Biochemist: The target is an archaeal DUF5678 domain-containing protein, with this sequence: MASCIIDEKTALNQLKSYGKNTSWCNNNERKIREEYGGKYIAVYGGKCIDSDDDVDKLYEKLRNQNIDVRKVLVKYIPPSNLIWIL

The starting minibinder is: SFLELFRRLESASPDEFREIATEFFREIQRSAASKGGRARELVSEFEETFRDFLDTFRHIAGKKGIKDVMEQILHPLKIFIAILMNA

In silico complex, binder last:
Amino acid sequence: MASCIIDEKTALNQLKSYGKNTSWCNNNERKIREEYGGKYIAVYGGKCIDSDDDVDKLYEKLRNQNIDVRKVLVKYIPPSNLIWIL
Amino acid sequence: SFLELFRRLESASPDEFREIATEFFREIQRSAASKGGRARELVSEFEETFRDFLDTFRHIAGKKGIKDVMEQILHPLKIFIAILMNA
Repeated sequence: MASCIIDEKTALNQLKSYGKNTSWCNNNERKIREEYGGKYIAVYGGKCIDSDDDVDKLYEKLRNQNIDVRKVLVKYIPPSNLIWIL
Repeated sequence: SFLELFRRLESASPDEFREIATEFFREIQRSAASKGGRARELVSEFEETFRDFLDTFRHIAGKKGIKDVMEQILHPLKIFIAILMNA
């Protein structure tokens, strides 16, 4: 496994960070749908840090902010009425 | 078998990536269940995040951003492998 050498504490902290982002999305589902429906959002540090309707532009903006995109949760937010179709 | 799955995932075309990544995560789940304890809890807590990444991947298939989503999926999988192999 090339490039998998990291200390255990760092690895655990990164996994917990992913969980914080997911928890924020779950706890704010209605607000996120209302504000960001039909867009991609970037979630980091337990909050939405950017959004765009074009995923390529979103990634470009994150890189221009010197954000390590590997640590970010990028998620497509369906328009609110599509959730009930599932 | 993690090494074989990882090699397949690294060489996968975008059309193959979702299926191989799903298989890889299932193997991580099995290994974590066998070890139990904290490893099982961490993998269980990550499952929803993994599904979100795959949903995004499916939505952008054939677009330029596909490589970025592939990397975002690969990174945590590497972390889990490191944890499971060193535990």

Structural biologist: Every structure and outcome here is a computed prediction, untested by experiment.

Biochemist: What does Glu48Gln do in the binder's third helix?

Structural biologist: The mutant ranks level with the starting design, which remains the running best. Glu48 lies against the target's Thr22 and hydrogen-bonds to its Asn26. Glutamine keeps only the Thr22 contact, so the charge and that bond seem dispensable.

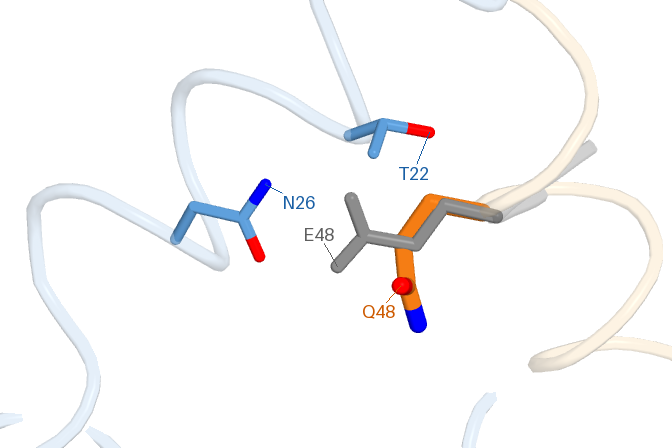
Glu48Gln beside the target's Thr22 and Asn26, with the old side chain gray, the new one orange and target residues blue. The close-ups each come from a single predicted structure, whose polar contacts are dashed; the discussion ignores those that don't recur across predictions.

Biochemist: And Lys64Leu, at the start of the fourth helix?

Structural biologist: It ranks lower and is dropped. Lys64 rests against the target's Asp56, and leucine may be a poor neighbour for that acid. The mutant cannot be placed reliably on the target, though, so its contacts offer no explanation.

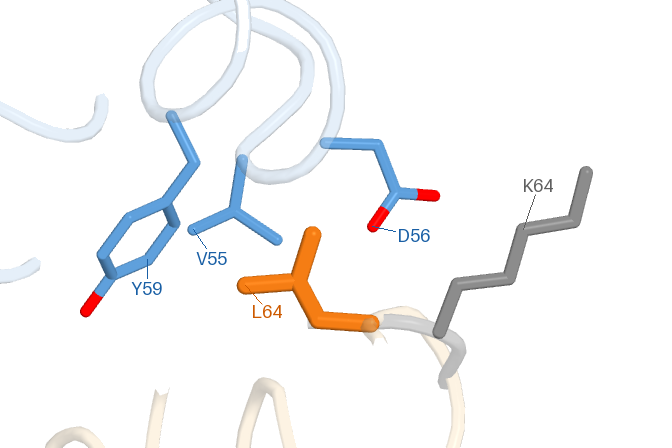
Lys64Leu with the target's Val55, Asp56 and Tyr59.

Biochemist: What about Arg38His, in the third helix?

Structural biologist: It is predicted to be tolerated, without gain, so arginine stays. Arg38 puts positive charge near the target's Lys16, whereas histidine touches its Leu12. The binder's Lys64 also loses contact with the target's Asp56. Any relief from repulsion is apparently small or offset.

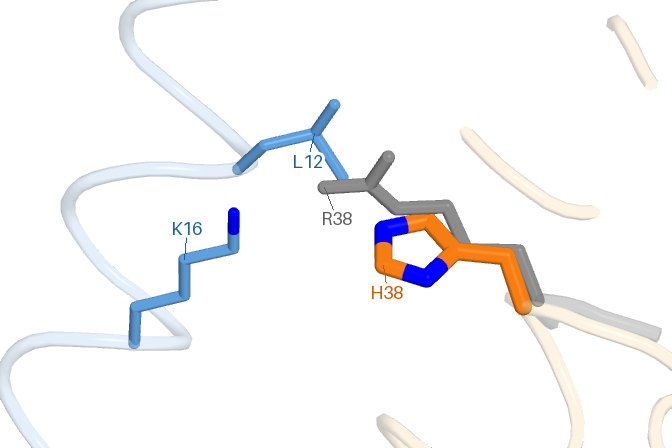
Arg38His with the target's Leu12 and Lys16.

Biochemist: How does Thr56Ile + Phe80Gln fare?

Structural biologist: The pair is predicted to be severely damaging and is discarded. In the third helix, Thr56 hydrogen-bonds to the backbone of the target's Val74, which isoleucine's side chain cannot do. In the fourth, Phe80 covers the target's Leu15, a greasy partner ill suited to glutamine. Either swap could be responsible, and the mutant's placement is too uncertain to say more.

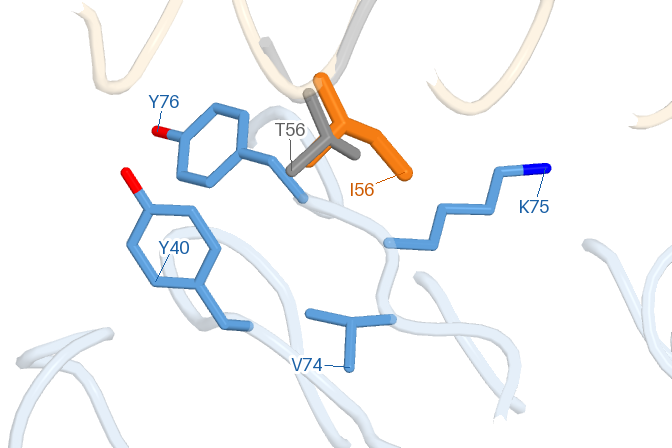
Thr56Ile, overlaid on the earlier design's pose, with the target's Tyr40, Val74, Lys75 and Tyr76.

Biochemist: What happens with Glu48Gly + Asp52Glu, both in the third helix?

Structural biologist: The ranking hardly moves, and neither is kept. Glycine gives up the bond to the target's Asn26 and only grazes its Thr22. Glu52 preserves the salt bridge that aspartate made with the target's Lys75, suggesting that either acid can reach. Elsewhere, the binder's Gln72 slips off the target's Val74.

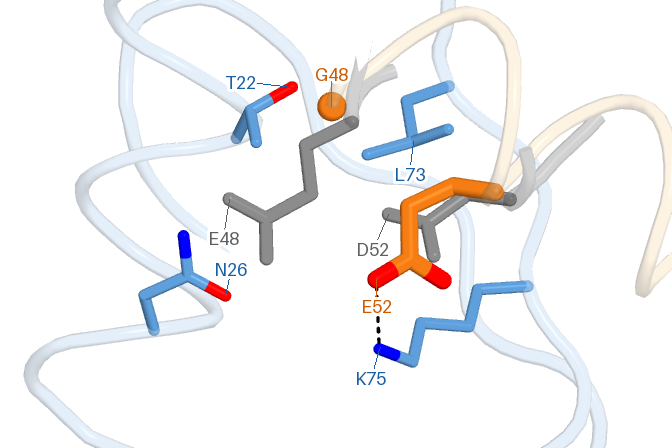
Asp52Glu + Glu48Gly with the target's Thr22, Asn26, Leu73 and Lys75.

Biochemist: And a hydrophobic residue at binder position 48, Glu48Leu?

Structural biologist: That ties with the running best, so glutamate stays. Leucine touches the target's Thr22 but cannot hydrogen-bond to its Asn26. With glutamine, glycine and leucine all accommodated, this position appears to contribute little.

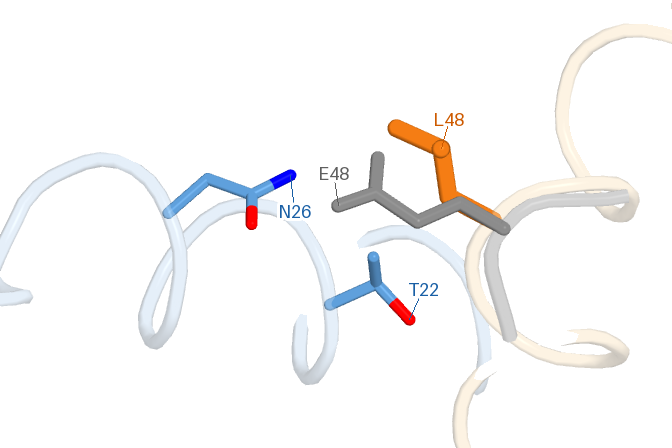
Glu48Leu with the target's Thr22 and Asn26.

Biochemist: What does Lys64Arg give?

Structural biologist: Predicted binding is essentially unchanged, and lysine is retained. Arginine keeps the positive charge but only brushes the target's Asp56, so close side-chain contact there seems unnecessary.

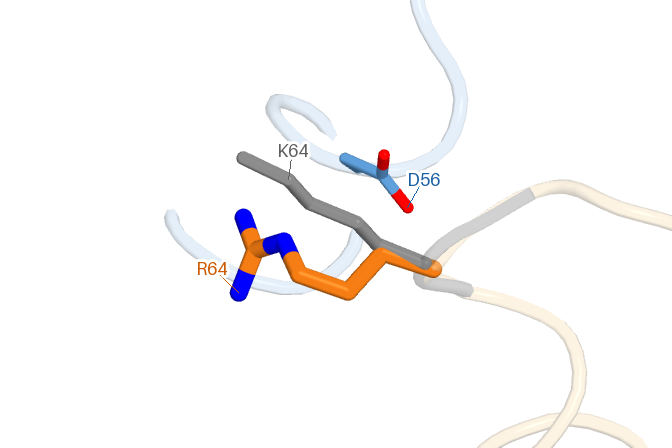
Lys64Arg with the target's Asp56.

Biochemist: How about Glu71Gln + Gln72Thr, in the fourth helix?

Structural biologist: The mutant ranks about equally and is not adopted. Residue 71 goes from resting on the target's Arg70 to skimming it. Gln72 hydrogen-bonds to the target's Tyr59 and the backbone of its Val69 and Val72, while the shorter threonine keeps just the Val69 bond. New contacts may compensate: the binder's Lys63 meets the target's Val55, and the binder's Lys64 backbone bonds to the target's Asp56.

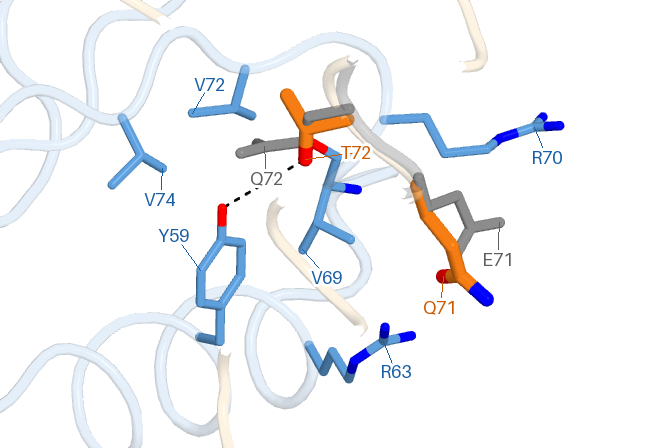
Gln72Thr + Glu71Gln with the target's Tyr59, Arg63, Val69, Arg70, Val72 and Val74.

Biochemist: What comes of Leu42Met + Phe80Tyr?

Structural biologist: They are predicted to destabilize the complex, so both are left behind. Leu42, in the third helix, nestles against the target's Leu12 and Leu15, and Phe80 shares that Leu15. A more flexible methionine or an added hydroxyl might disturb this nonpolar patch, but no dependable binding geometry emerges, and neither swap can be blamed alone.

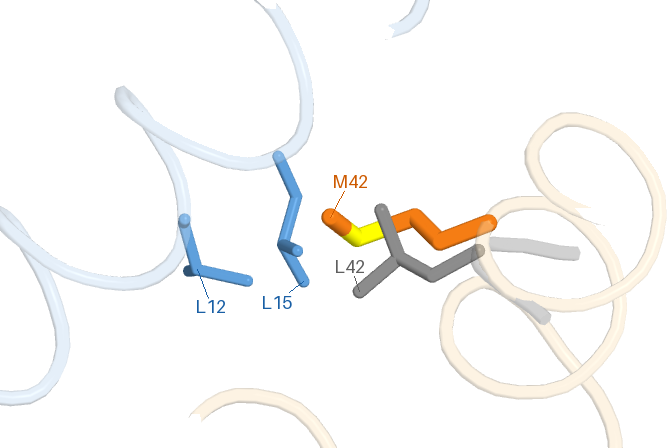
Leu42Met with the target's Leu12 and Leu15.

Biochemist: And Lys63Val + Lys78Asn?

Structural biologist: This mutant ranks far lower and is rejected. Lys63, in the loop before the fourth helix, just reaches the target's Tyr40, while Lys78, within that helix, grazes its Ser3 and Cys4. Such light contacts don't explain the drop, and the model cannot settle where the mutant sits.

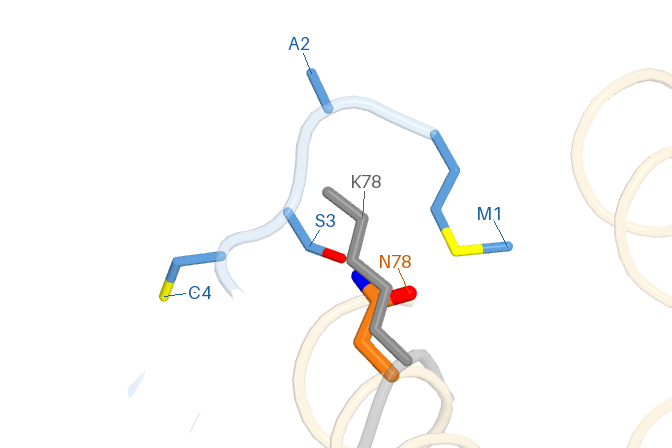
Lys78Asn with the target's Met1, Ala2, Ser3 and Cys4.

Biochemist: What does Gly65Ala do, early in the fourth helix?

Structural biologist: The modelled interface improves, making this the running best. Alanine keeps glycine's backbone hydrogen bond to the target's Asp56 and adds packing against its Val55, Asp56 and Tyr59. The methyl probably fills a small gap, and alanine also favors helices. Nearby, the binder's Lys63 gains contact with the target's Val55, and the Lys64 backbone bonds to that same Asp56.

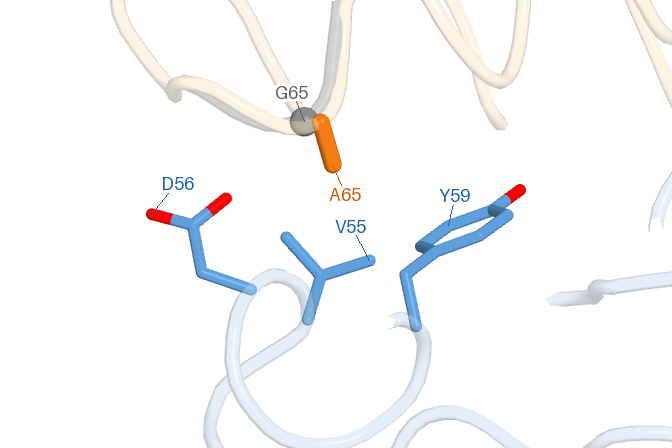
Gly65Ala with the target's Val55, Asp56 and Tyr59.

Biochemist: And His75Tyr, further along that helix?

Structural biologist: It is predicted to bind more tightly and joins Ala65 in the running best. Histidine hydrogen-bonds to the target's Gln14 and leans on its Arg70. Tyrosine loses the bond but keeps Arg70 and reaches the target's Cys4, which the binder's Lys78 now touches too. A larger aromatic face plausibly suits the arginine and outweighs the lost bond.

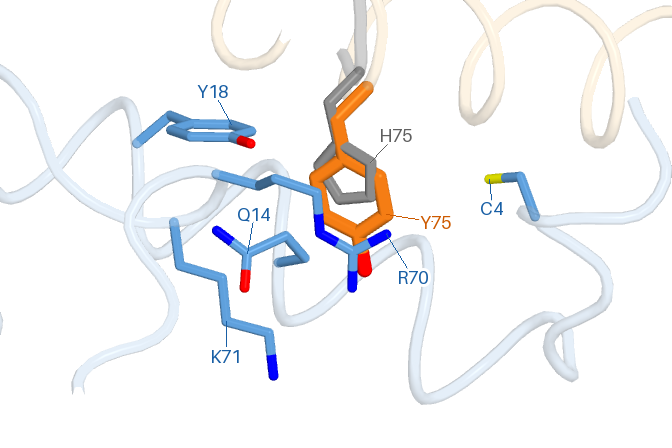
His75Tyr with the target's Cys4, Gln14, Tyr18, Arg70 and Lys71.

Biochemist: What about Ile60Val + Ile83Leu?

Structural biologist: Together they are predicted to be advantageous, and both are carried forward. In the third helix, Ile60 contacts the target's Tyr40 and Val55, while the smaller valine keeps only Val55. In the fourth, Ile83 by now only skims the target's Ala11, Leu12 and Leu15, whereas leucine settles against Ala11 and Leu12. This mutant alone cannot show which swap matters.

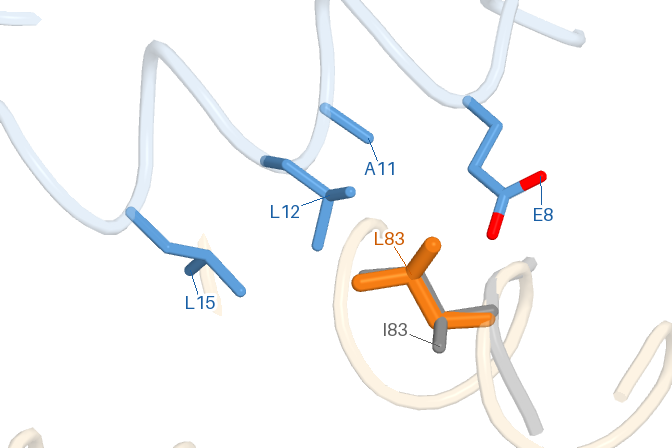
Ile83Leu with the target's Glu8, Ala11, Leu12 and Leu15.

Biochemist: Then what does the reversal, Leu83Ile, show?

Structural biologist: It ranks much the same, so leucine stays. Isoleucine holds the target's Ala11 and lets go of its Leu12 at no evident cost. That hints that the binder's Val60 supplied much of the previous gain, although its contacts don't reveal why.

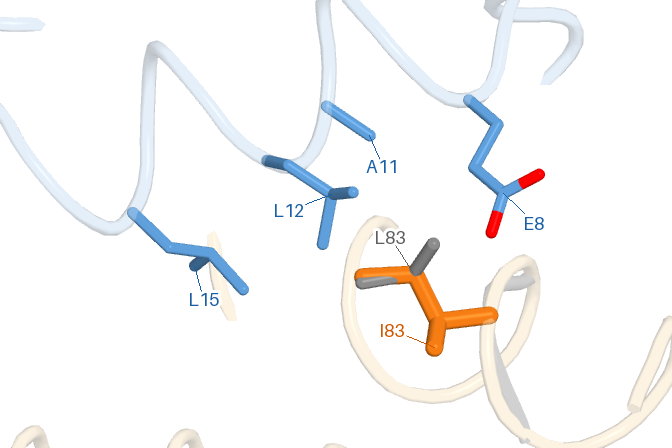
Leu83Ile with the target's Glu8, Ala11, Leu12 and Leu15.

Biochemist: How does Tyr75Arg fare?

Structural biologist: The modelled interface deteriorates sharply, and tyrosine is kept. Arginine still lies against the target's Arg70, but now brings positive charges together, a likely source of repulsion. The binder's Gln72 also loses its bonds to the target's Tyr59 and Val69. New bonds from the binder's Thr56 and Gln72 to the target's backbone, at Tyr76 and Val74 respectively, evidently don't compensate.

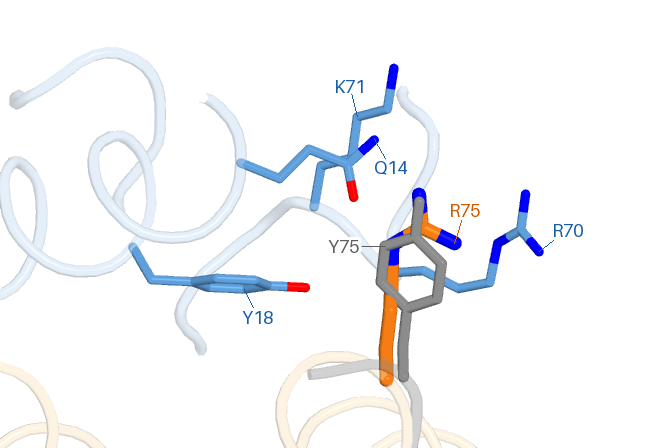
Tyr75Arg with the target's Gln14, Tyr18, Arg70 and Lys71.

Biochemist: And Lys63Met, in the loop?

Structural biologist: It is predicted to be neutral and isn't taken up. Lysine rests on the target's Val55, while methionine lightly brushes its Tyr40, Val55 and Asp56. The charge seems optional, so the earlier drop with Lys63Val + Lys78Asn may reflect valine's branched shape or the other swap.

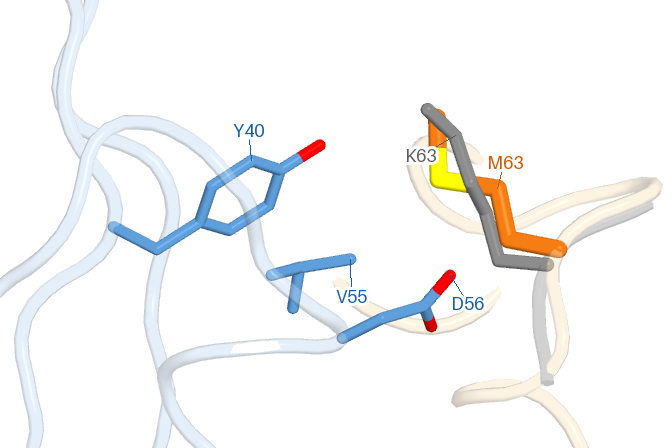
Lys63Met with the target's Tyr40, Val55 and Asp56.

Biochemist: What happens with His59Arg + Lys64Pro?

Structural biologist: The mutant ranks higher and becomes the running best. Late in the third helix, arginine retains histidine's packing against the target's Tyr40 and Tyr76, though a backbone hydrogen bond to Tyr40 disappears. Proline still touches the target's Asp56 but has no amide hydrogen for lysine's backbone bond. Arginine pairs well with aromatic rings, and proline may steady the start of the fourth helix in a way leucine would not. These are inferences, and neither swap is isolated.

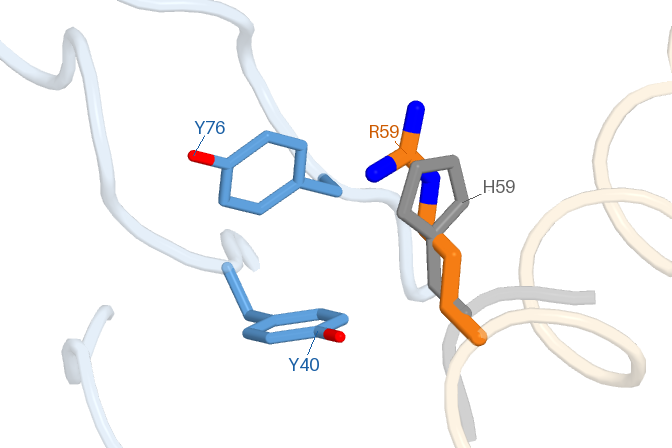
His59Arg with the target's Tyr40 and Tyr76.

Biochemist: Which design is best overall?

Structural biologist: That last mutant, carrying His59Arg + Ile60Val + Lys64Pro + Gly65Ala + His75Tyr + Ile83Leu. It ranks far higher than the start, and its interface is predicted with confidence. Its sequence is: SFLELFRRLESASPDEFREIATEFFREIQRSAASKGGRARELVSEFEETFRDFLDTFRRVAGKPAIKDVMEQILYPLKIFIALLMNA

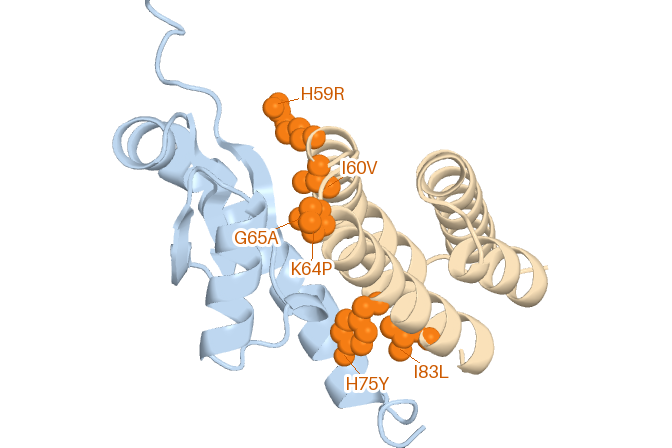
The whole final complex, with the target pale blue, the binder pale orange and side chains that differ from the start as orange spheres.

Biochemist: So what does this target want from a binder?

Structural biologist: The predictions favor a largely nonpolar face with well-placed polar partners. The binder's Phe46, Thr49, Phe53 and Pro76 surround the target's Tyr18, while its Ile79, Phe80 and Leu83 cover the target's helix around Ala11, Leu12 and Leu15. An acid at binder position 52 pairs with the target's Lys75, and the binder's Asp68 with the target's Arg63. The binder's Thr56 and Gln72 hydrogen-bond to the target's backbone. Several of these positions were never varied, so their importance is inferred from contacts.

The clearest predicted gains come from alanine at binder position 65, against the target's Val55, Asp56 and Tyr59, and tyrosine at binder position 75, against its Arg70. The binder's Val60 probably helps, and its Arg59 and Pro64 are favored as a pair. Binder position 48 is permissive, and 83 accepts leucine or isoleucine.

The predictions argue against arginine at binder position 75 and leucine at 64. They also caution against disturbing the binder's Leu42, Thr56, Lys78 or Phe80, or putting valine at 63, though that evidence comes only from paired swaps.